# Editing a minibinder against an Aquificaceae thioredoxin-like protein

The target was a thioredoxin-like fold domain-containing protein from Aquificaceae, possibly one domain of a longer chain. The site consisted mainly of a helix and nearby loops, and the binder was a helical minibinder of 70 residues.

Target sequence: MVVELVESNFCPKCAAVKERVEKVAREMGVEVRLLDPIDDADRIVKLGILTSPAVVVNGKVKFAGVIPTEEKIRQAIEEELS

Starting binder: GREEIEKMIEEIIENMENEEGKEAIKKIFKDYKEGGSKEKIIYQVRYVLRKFDEPKELLKELIELVEKEN

This is the structural model for those sequences.
């Protein structure tokens, strides 16, 4: 299981989401992969991601353009672990 | 048109000083020549604009040209 994160490199919301996702994923033993906006653009576009930050779990966009709580991030990951 | 977009991409490469930015634009150019989707190209160019902000006006014009294509 890998949590995919679509980054934004200058937005305060994006830094907060990245930090929370990395923290929660680390606590849950789940790997985080940052998608490259150039090399992974096909995947990002196919997922329908038009805004950042975006959090993808098991190929499903769980959050986009928002700052989820750690609890919501944990729930999103737990939903996909079964 | 296509020829105008390609000339603008070449101009952006010539006017960009950041090597990481140049490499990103060269990849975008390759994707465009290989028939990359309008949506993919626009997403990639917007990323370069936000990250490197040079050459700002040329990047904005490129986005507009690609949006108008078709």
């Amino acid at each position: 299981m890998v949590v995919e994160l679509v980054e934004s490199n200058f937005c305060p919301k994006c830094a907060a989401v990245k930090e929370r996702v990395e923290k929660v994923a680390r606590e849950m033993g789940v790997e985080v992969r940052l998608l490259d906006p150039i090399d992974d653009a096909d995947r990002i576009v196919k997922l329908g991601i038009l805004t950042s930050p975006a959090v993808v779990v098991n190929g499903k966009v769980k959050f986009a353009g928002v700052i989820p709580t750690e609890e919501k991030i944990r729930q999103a990951i737990e939903e996909e672990l079964s | 048109g296509r020829e105008e977009i390609e000339k603008m991409i070449e101009e952006i490469i010539e006017n960009m000083e950041n090597e990481e930015g140049k490499e990103a634009i060269k990849k975008i150019f390759k994707d465009y020549k290989e028939g990359g989707s309008k949506e993919k190209i626009i997403y990639q160019v917007r990323y370069v604009l936000r990250k490197f902000d040079e050459p700002k006006e040329l990047l904005k014009e490129l986005i507009e040209l690609v949006e108008k294509e078709n």

The target's loops presented Phe10, Pro37, Ile38 and Asp39, and its helix added Ala41, Asp42, Ile44 and Val45. The binder faced them with its second and third helices.

All structures and binding changes here were predicted by computer, and none was measured at the bench. Each trial edited the best binder so far, called the reference, and was compared with it.

## Trial 1: Y47H and R50E

Binder Tyr47 rested on target Pro37 and Ile38, while binder Arg50 lay against target Phe10. The way I see it, this pair was a loss for predicted binding. The variant had no reliable placement on the target. The smaller histidine may have covered the loop less well, though the charge reversal could also have been responsible.

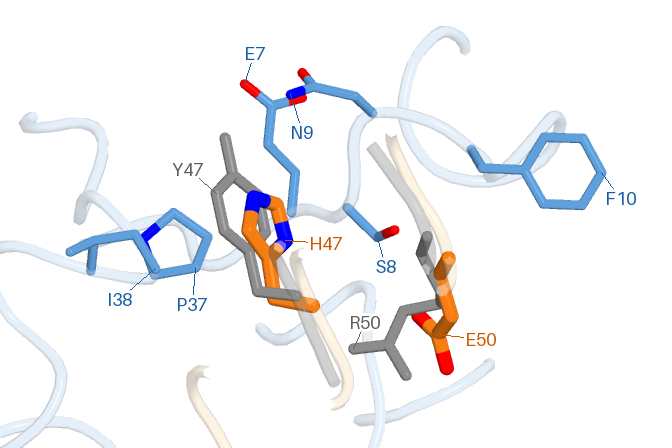
Y47H and R50E near target Phe10, Pro37 and Ile38, with old side chains in gray, new ones in orange and target residues in blue. Only one of the repeated predictions is pictured each time, with dashes for its possible hydrogen bonds; only those that persist from model to model count as bonds in the text.

## Trial 2: E39K and K40E

Binder Glu39 grazed target Val45, and binder Lys40 lay across target Ala41 and Asp42. This variant was one to drop, predicted to bind far worse. Its bound position was uncertain, but a glutamate beside target Asp42 would have brought two negative charges together, which is one possible cause.

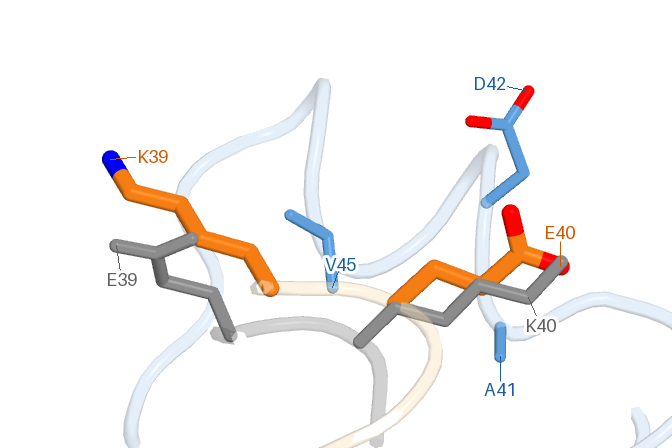
K40E and E39K beside target Ala41, Asp42 and Val45.

## Trial 3: A24M and E39A

On helix 2, binder Ala24 touched target Ile38; on helix 3, Glu39 just reached target Val45. The modelled interface after these edits was plausibly more stable, and both entered the reference.

Each new residue kept the same partner, so the contacts alone did not explain the gain. Methionine may have buried more of target Ile38, or losing the glutamate may have suited this acidic site. Neither edit was tried alone.

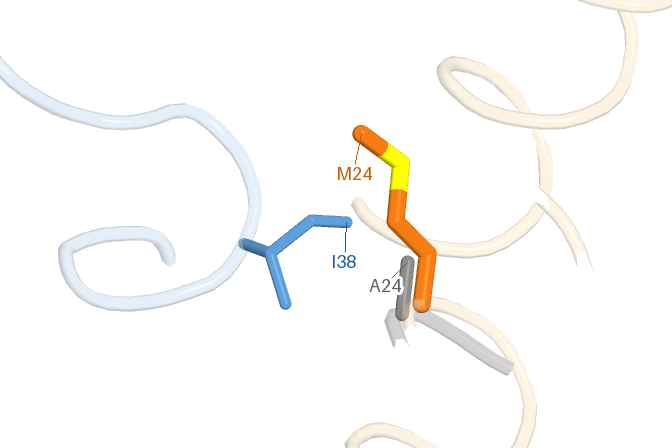
A24M next to target Ile38.

## Trial 4: K27E

Binder Lys27 leaned on target Ile38 and formed a salt bridge with target Asp39. I read this edit as a large loss for predicted binding. No dependable complex emerged. The likely reason was that an attractive charge pair had become a repulsive one.

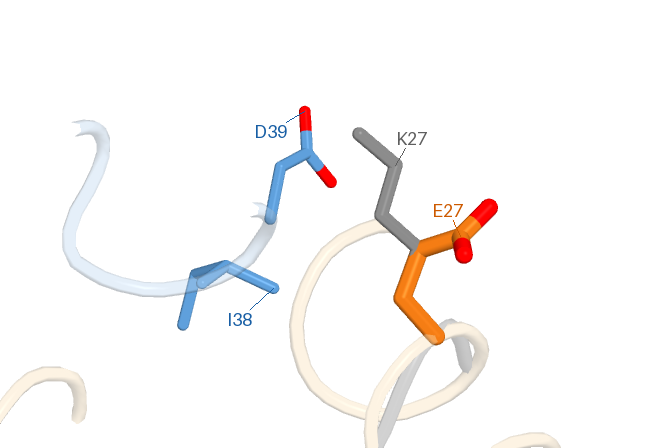
K27E, overlaid on the reference pose, with target Ile38 and Asp39.

## Trial 5: K27F, A39G and K40M

These edits replaced the binder's salt-bridging Lys27, its Ala39 at the edge of target Val45, and its Lys40 over target Ala41 and Asp42. The variant was a discard, expected to bind much worse, and its contacts could not be trusted. Phenylalanine cannot make a salt bridge and glycine tends to loosen helices, so there was more than one suspect.

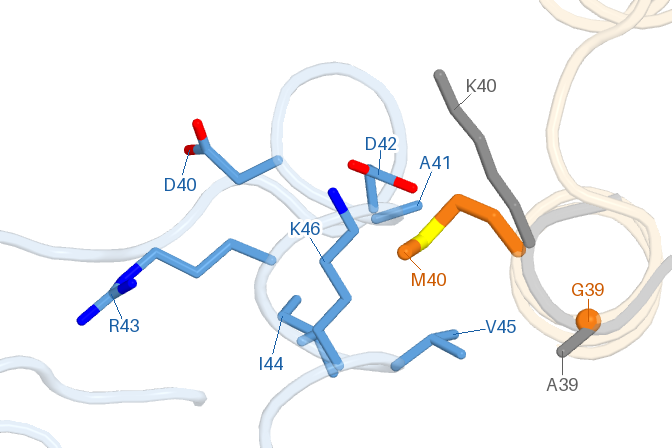
K40M and A39G, overlaid on the reference pose, near target Ala41, Asp42 and Val45.

## Trial 6: D31N and Y43E

Binder Asp31 only brushed target Ile38, whereas binder Tyr43 sat on target Pro37, Ile44 and Val45. The predicted interface afterward was plausibly far less stable, with no clear docking position. I suspect Y43E more, since pressing a carboxylate against nonpolar side chains strips away its water without offering a partner.

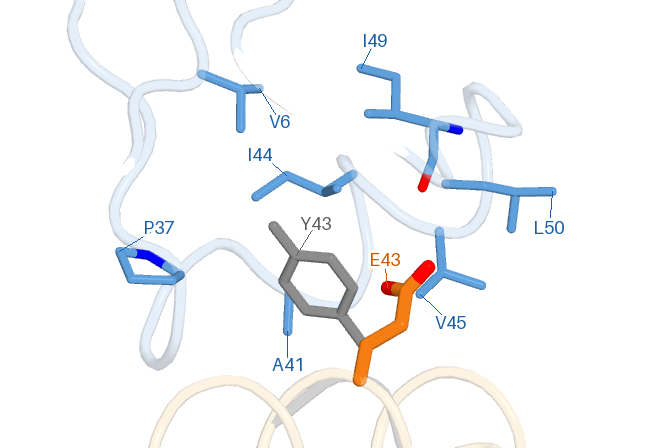
Y43E, overlaid on the reference pose, among target Pro37, Ile44 and Val45.

## Trial 7: K27L, I28H and A39G

Binder Lys27 and Ile28 both touched target Ile38, with the lysine also pairing with target Asp39. Binder Ala39 skimmed target Val45. To my eye, the combination was a heavy loss for computed binding. The variant could not be placed reliably. Losing the salt bridge, adding a polar ring beside target Ile38 and softening helix 3 could each have contributed.

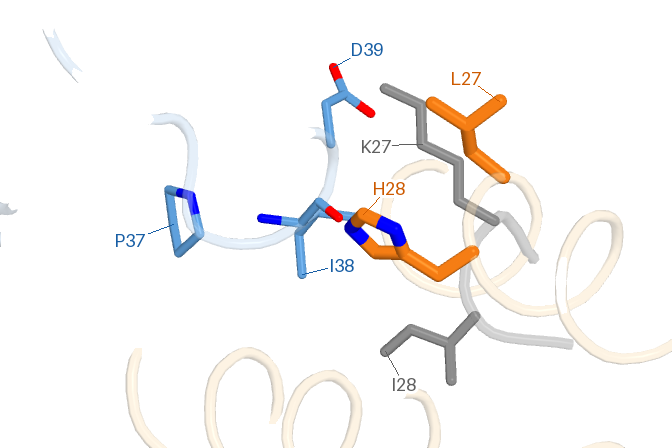
K27L and I28H, overlaid on the reference pose, with target Pro37, Ile38 and Asp39.

## Trial 8: Q44I

Binder Gln44 hydrogen-bonded to the backbone of target Ile38 and nestled against that residue and target Ala41. The Q44I variant was a drop, with far worse predicted binding and no convincing bound structure. Isoleucine's side chain cannot hydrogen-bond, so it probably left a target backbone group without its partner.

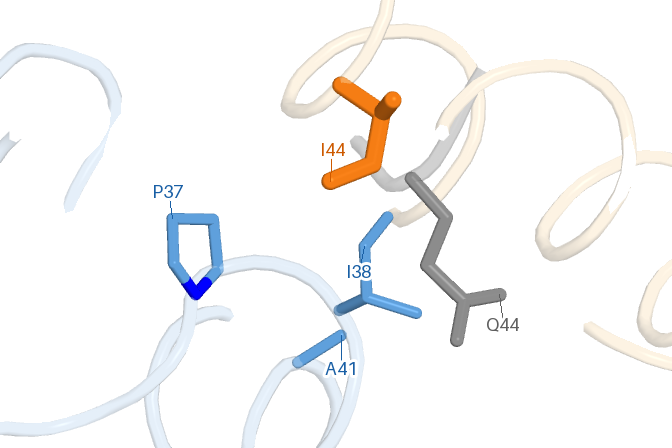
Q44I beside target Pro37, Ile38 and Ala41.

## Trial 9: K40A

Binder Lys40 contacted Ala41 and Asp42 on the target's helix. The modelled interface after K40A was plausibly more stable, and the edit was carried forward.

Binder Ala40 touched only target Ala41. Although the lysine had been next to an aspartate, it had shown no salt bridge. A small, helix-favoring residue may have let the surfaces meet more comfortably, without a long, flexible chain to immobilize.

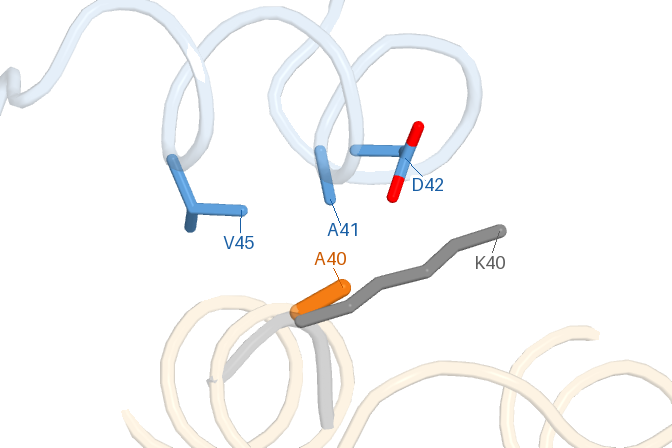
K40A facing target Ala41, Asp42 and Val45.

## Trial 10: Y43W, Y47F and K51I

In the reference, binder Tyr43 covered target Pro37, Ala41, Ile44 and Val45. Binder Tyr47 by then hydrogen-bonded to target Asn9 and touched target Phe10 and Pro37, while binder Lys51 also met target Phe10. As I see it, the trio was a gain for predicted binding, and all three joined the reference.

Binder Trp43 kept the tyrosine's partners, reached target Val6, Ile49, Leu50 and Thr51, and hydrogen-bonded to the backbone of target Pro37. Binder Phe47 gave up the hydrogen bond and settled on target Ser8, Pro37 and Ile38. Binder Ile51 touched target Phe10 and Cys11. Target Phe10 also picked up binder Glu20, Met24 and Phe52 while losing binder Arg50.

Broader nonpolar burial probably helped, as did tryptophan's ability to donate a hydrogen bond from its large ring, but no single edit could be credited.

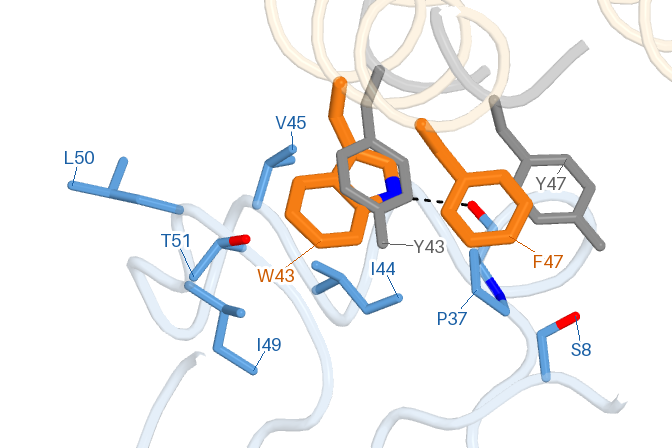
Y43W and Y47F with target Ser8, Pro37, Ile44, Val45, Ile49, Leu50 and Thr51.

## Trial 11: F47N

Binder Phe47 lay over target Ser8, Pro37 and Ile38. The F47N variant was one to discard, computed to bind far worse, and its placement was unreliable. A short, polar asparagine presumably could not replace the ring's broad contact with proline and isoleucine.

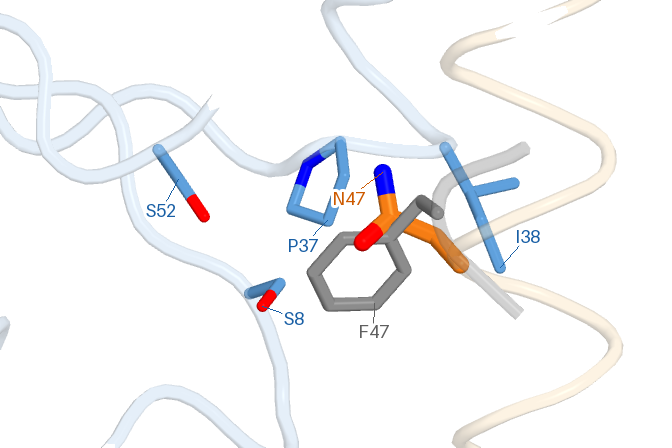
F47N near target Ser8, Pro37, Ile38 and Ser52.

## Trial 12: A40E, W43S and F52L

Binder Ala40 met target Ala41, binder Trp43 spanned the patch around target Pro37 and Ile44, and binder Phe52 touched target Phe10. After these edits, the computed interface was plausibly much less stable, with no trustworthy arrangement. Serine likely left the patch uncovered, and glutamate may have repelled target Asp42. The leucine's effect could not be separated out.

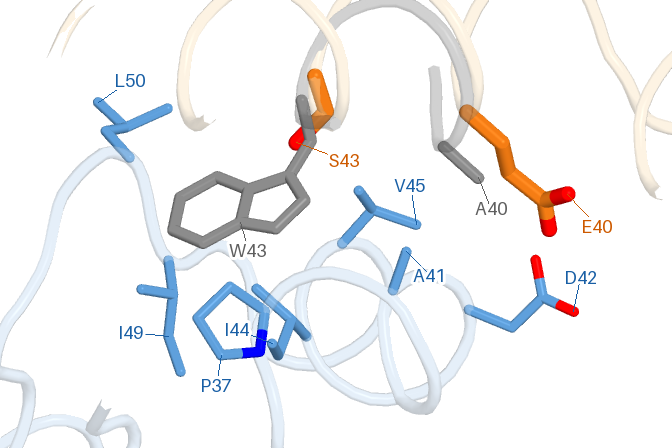
W43S and A40E, overlaid on the reference pose, near target Pro37, Ala41, Asp42 and Ile44.

## Trial 13: M24F, K27E and I51M

Binder Met24 bridged target Phe10 and Ile38, binder Lys27 paired with target Asp39, and binder Ile51 rested on target Phe10 and Cys11. I count this as a large loss for predicted binding. No credible complex resulted. K27E had already been damaging alone and may have sufficed here, though that did not clear the other edits.

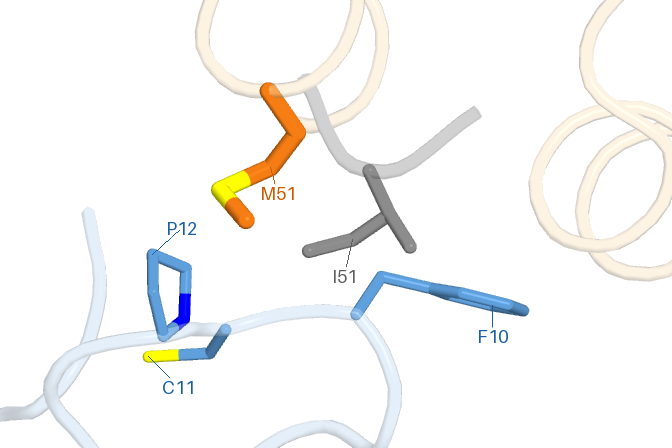
I51M beside target Phe10, Cys11 and Pro12.

## Trial 14: A40R, W43Y and I51M

Binder Ala40 faced target Ala41, binder Trp43 held the nonpolar patch and the backbone of target Pro37, and binder Ile51 met target Phe10 and Cys11. This variant was dropped, its predicted binding far worse and its geometry uncertain. Earlier references had accommodated tyrosine at binder position 43 and a long cation at 40, so these edits may partly have undone previous gains.

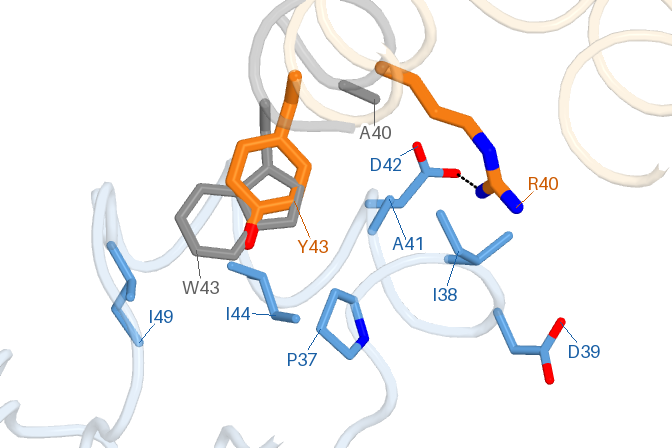
W43Y and A40R with target Pro37, Ala41, Asp42, Ile44 and Ile49.

## Trial 15: M24N and A40L

Binder Met24 touched target Phe10 and Ile38, and binder Ala40 abutted target Ala41. The modelled interface after this pair was plausibly far less stable, and no firm contacts could be read. Asparagine may have been too polar for its neighbors, leucine too bulky for its space, or both.

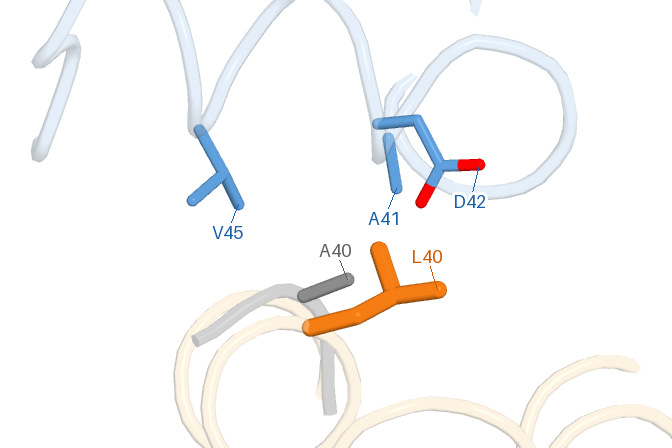
A40L facing target Ala41, Asp42 and Val45.

## Trial 16: Q44L and F47Q

Binder Gln44 bonded to the backbone of target Ile38, and binder Phe47 covered target Ser8, Pro37 and Ile38. In my view, the pair was a major loss for predicted binding. The binder found no well-defined position. The edits probably mismatched both spots, putting hydrocarbon where a hydrogen bond had been and an amide against nonpolar surface.

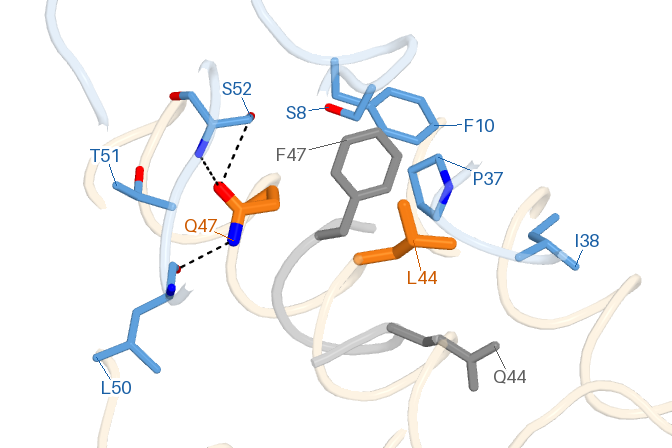
F47Q and Q44L near target Ser8, Phe10, Pro37 and Ile38.

## Trial 17: Q44E and F47M

These edits again replaced the binder's Gln44 and Phe47, which together gripped the target loop at Pro37 and Ile38. The variant was a drop, expected to bind much worse, with no dependable docking. Glutamate has glutamine's shape but, when charged, cannot donate a hydrogen bond, which may have mattered. Methionine may also have been a poor substitute for a flat ring.

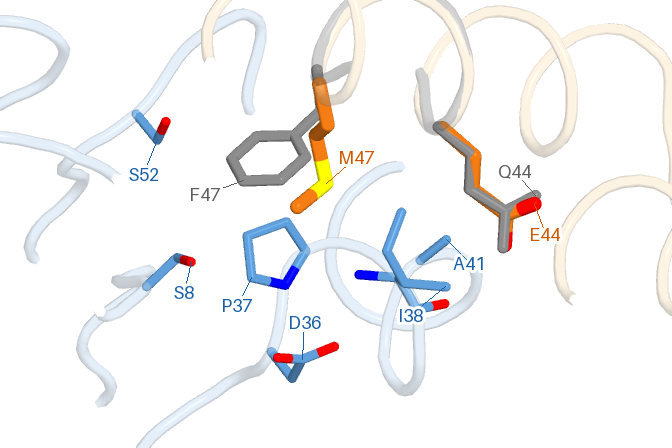
F47M and Q44E, overlaid on the reference pose, near target Ser8, Pro37, Ile38 and Ala41.

## Trial 18: M24F

Binder Met24 lay against target Phe10 and Ile38. The predicted interface after M24F was plausibly far less stable, and the bound arrangement was unresolved. Since alanine and methionine had both been accommodated, the rigid ring was probably too wide for this spot.

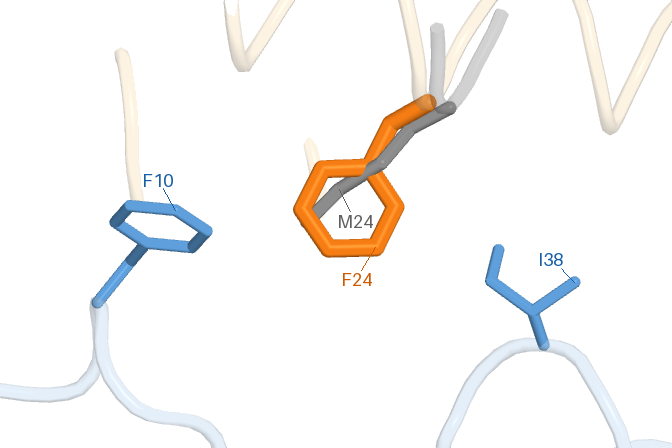
M24F with target Phe10 and Ile38.

## Trial 19: A40P

Binder Ala40 sat in helix 3, against target Ala41. The way I see it, A40P was a large loss for modelled binding. There was no reliable complex to inspect. Proline lacks a backbone NH and restricts backbone geometry, so it may have distorted the helix carrying most of the interface.

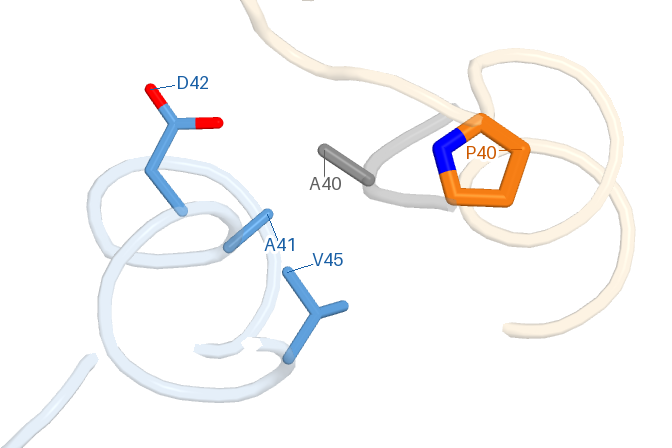
A40P, overlaid on the reference pose, near target Ala41, Asp42 and Val45.

## The best design

The best design came from trial 10 and carried A24M, E39A, K40A, Y43W, Y47F and K51I. Its interface was modelled with confidence, and its predicted binding was far better than the starting binder's.

Final binder: GREEIEKMIEEIIENMENEEGKEMIKKIFKDYKEGGSKAAIIWQVRFVLRIFDEPKELLKELIELVEKEN

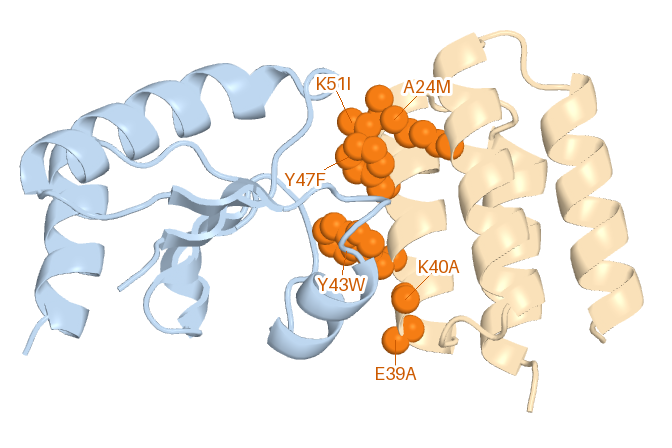
The whole final complex, with the target in pale blue, the binder in pale orange and side chains changed from the start as orange spheres.

## What this target wants from a binder

The predictions favored broad nonpolar coverage with a few well-placed polar contacts. On binder helix 3, that meant tryptophan at 43 for the patch around target Pro37 and Ile44, glutamine at 44 for the backbone of target Ile38, and phenylalanine at 47 over the same loop. Binder Ile51 and Phe52 covered target Phe10, and small alanines at binder positions 39 and 40 faced the target's helix.

On binder helix 2, they favored flexible methionine at 24 and nonpolar isoleucine at 28 around target Ile38, with lysine at 27 pairing with target Asp39. Single edits supported the choices at binder positions 24, 27, 40, 44 and 47; the rest relied on combined edits and modelled contacts.

The predictions argued most directly against an acid at binder position 27, phenylalanine at 24, proline at 40, a nonpolar replacement at 44 and a small polar residue at 47. Combined edits also cautioned against glycine at 39, bulky or charged residues at 40, and small or acidic ones at 43.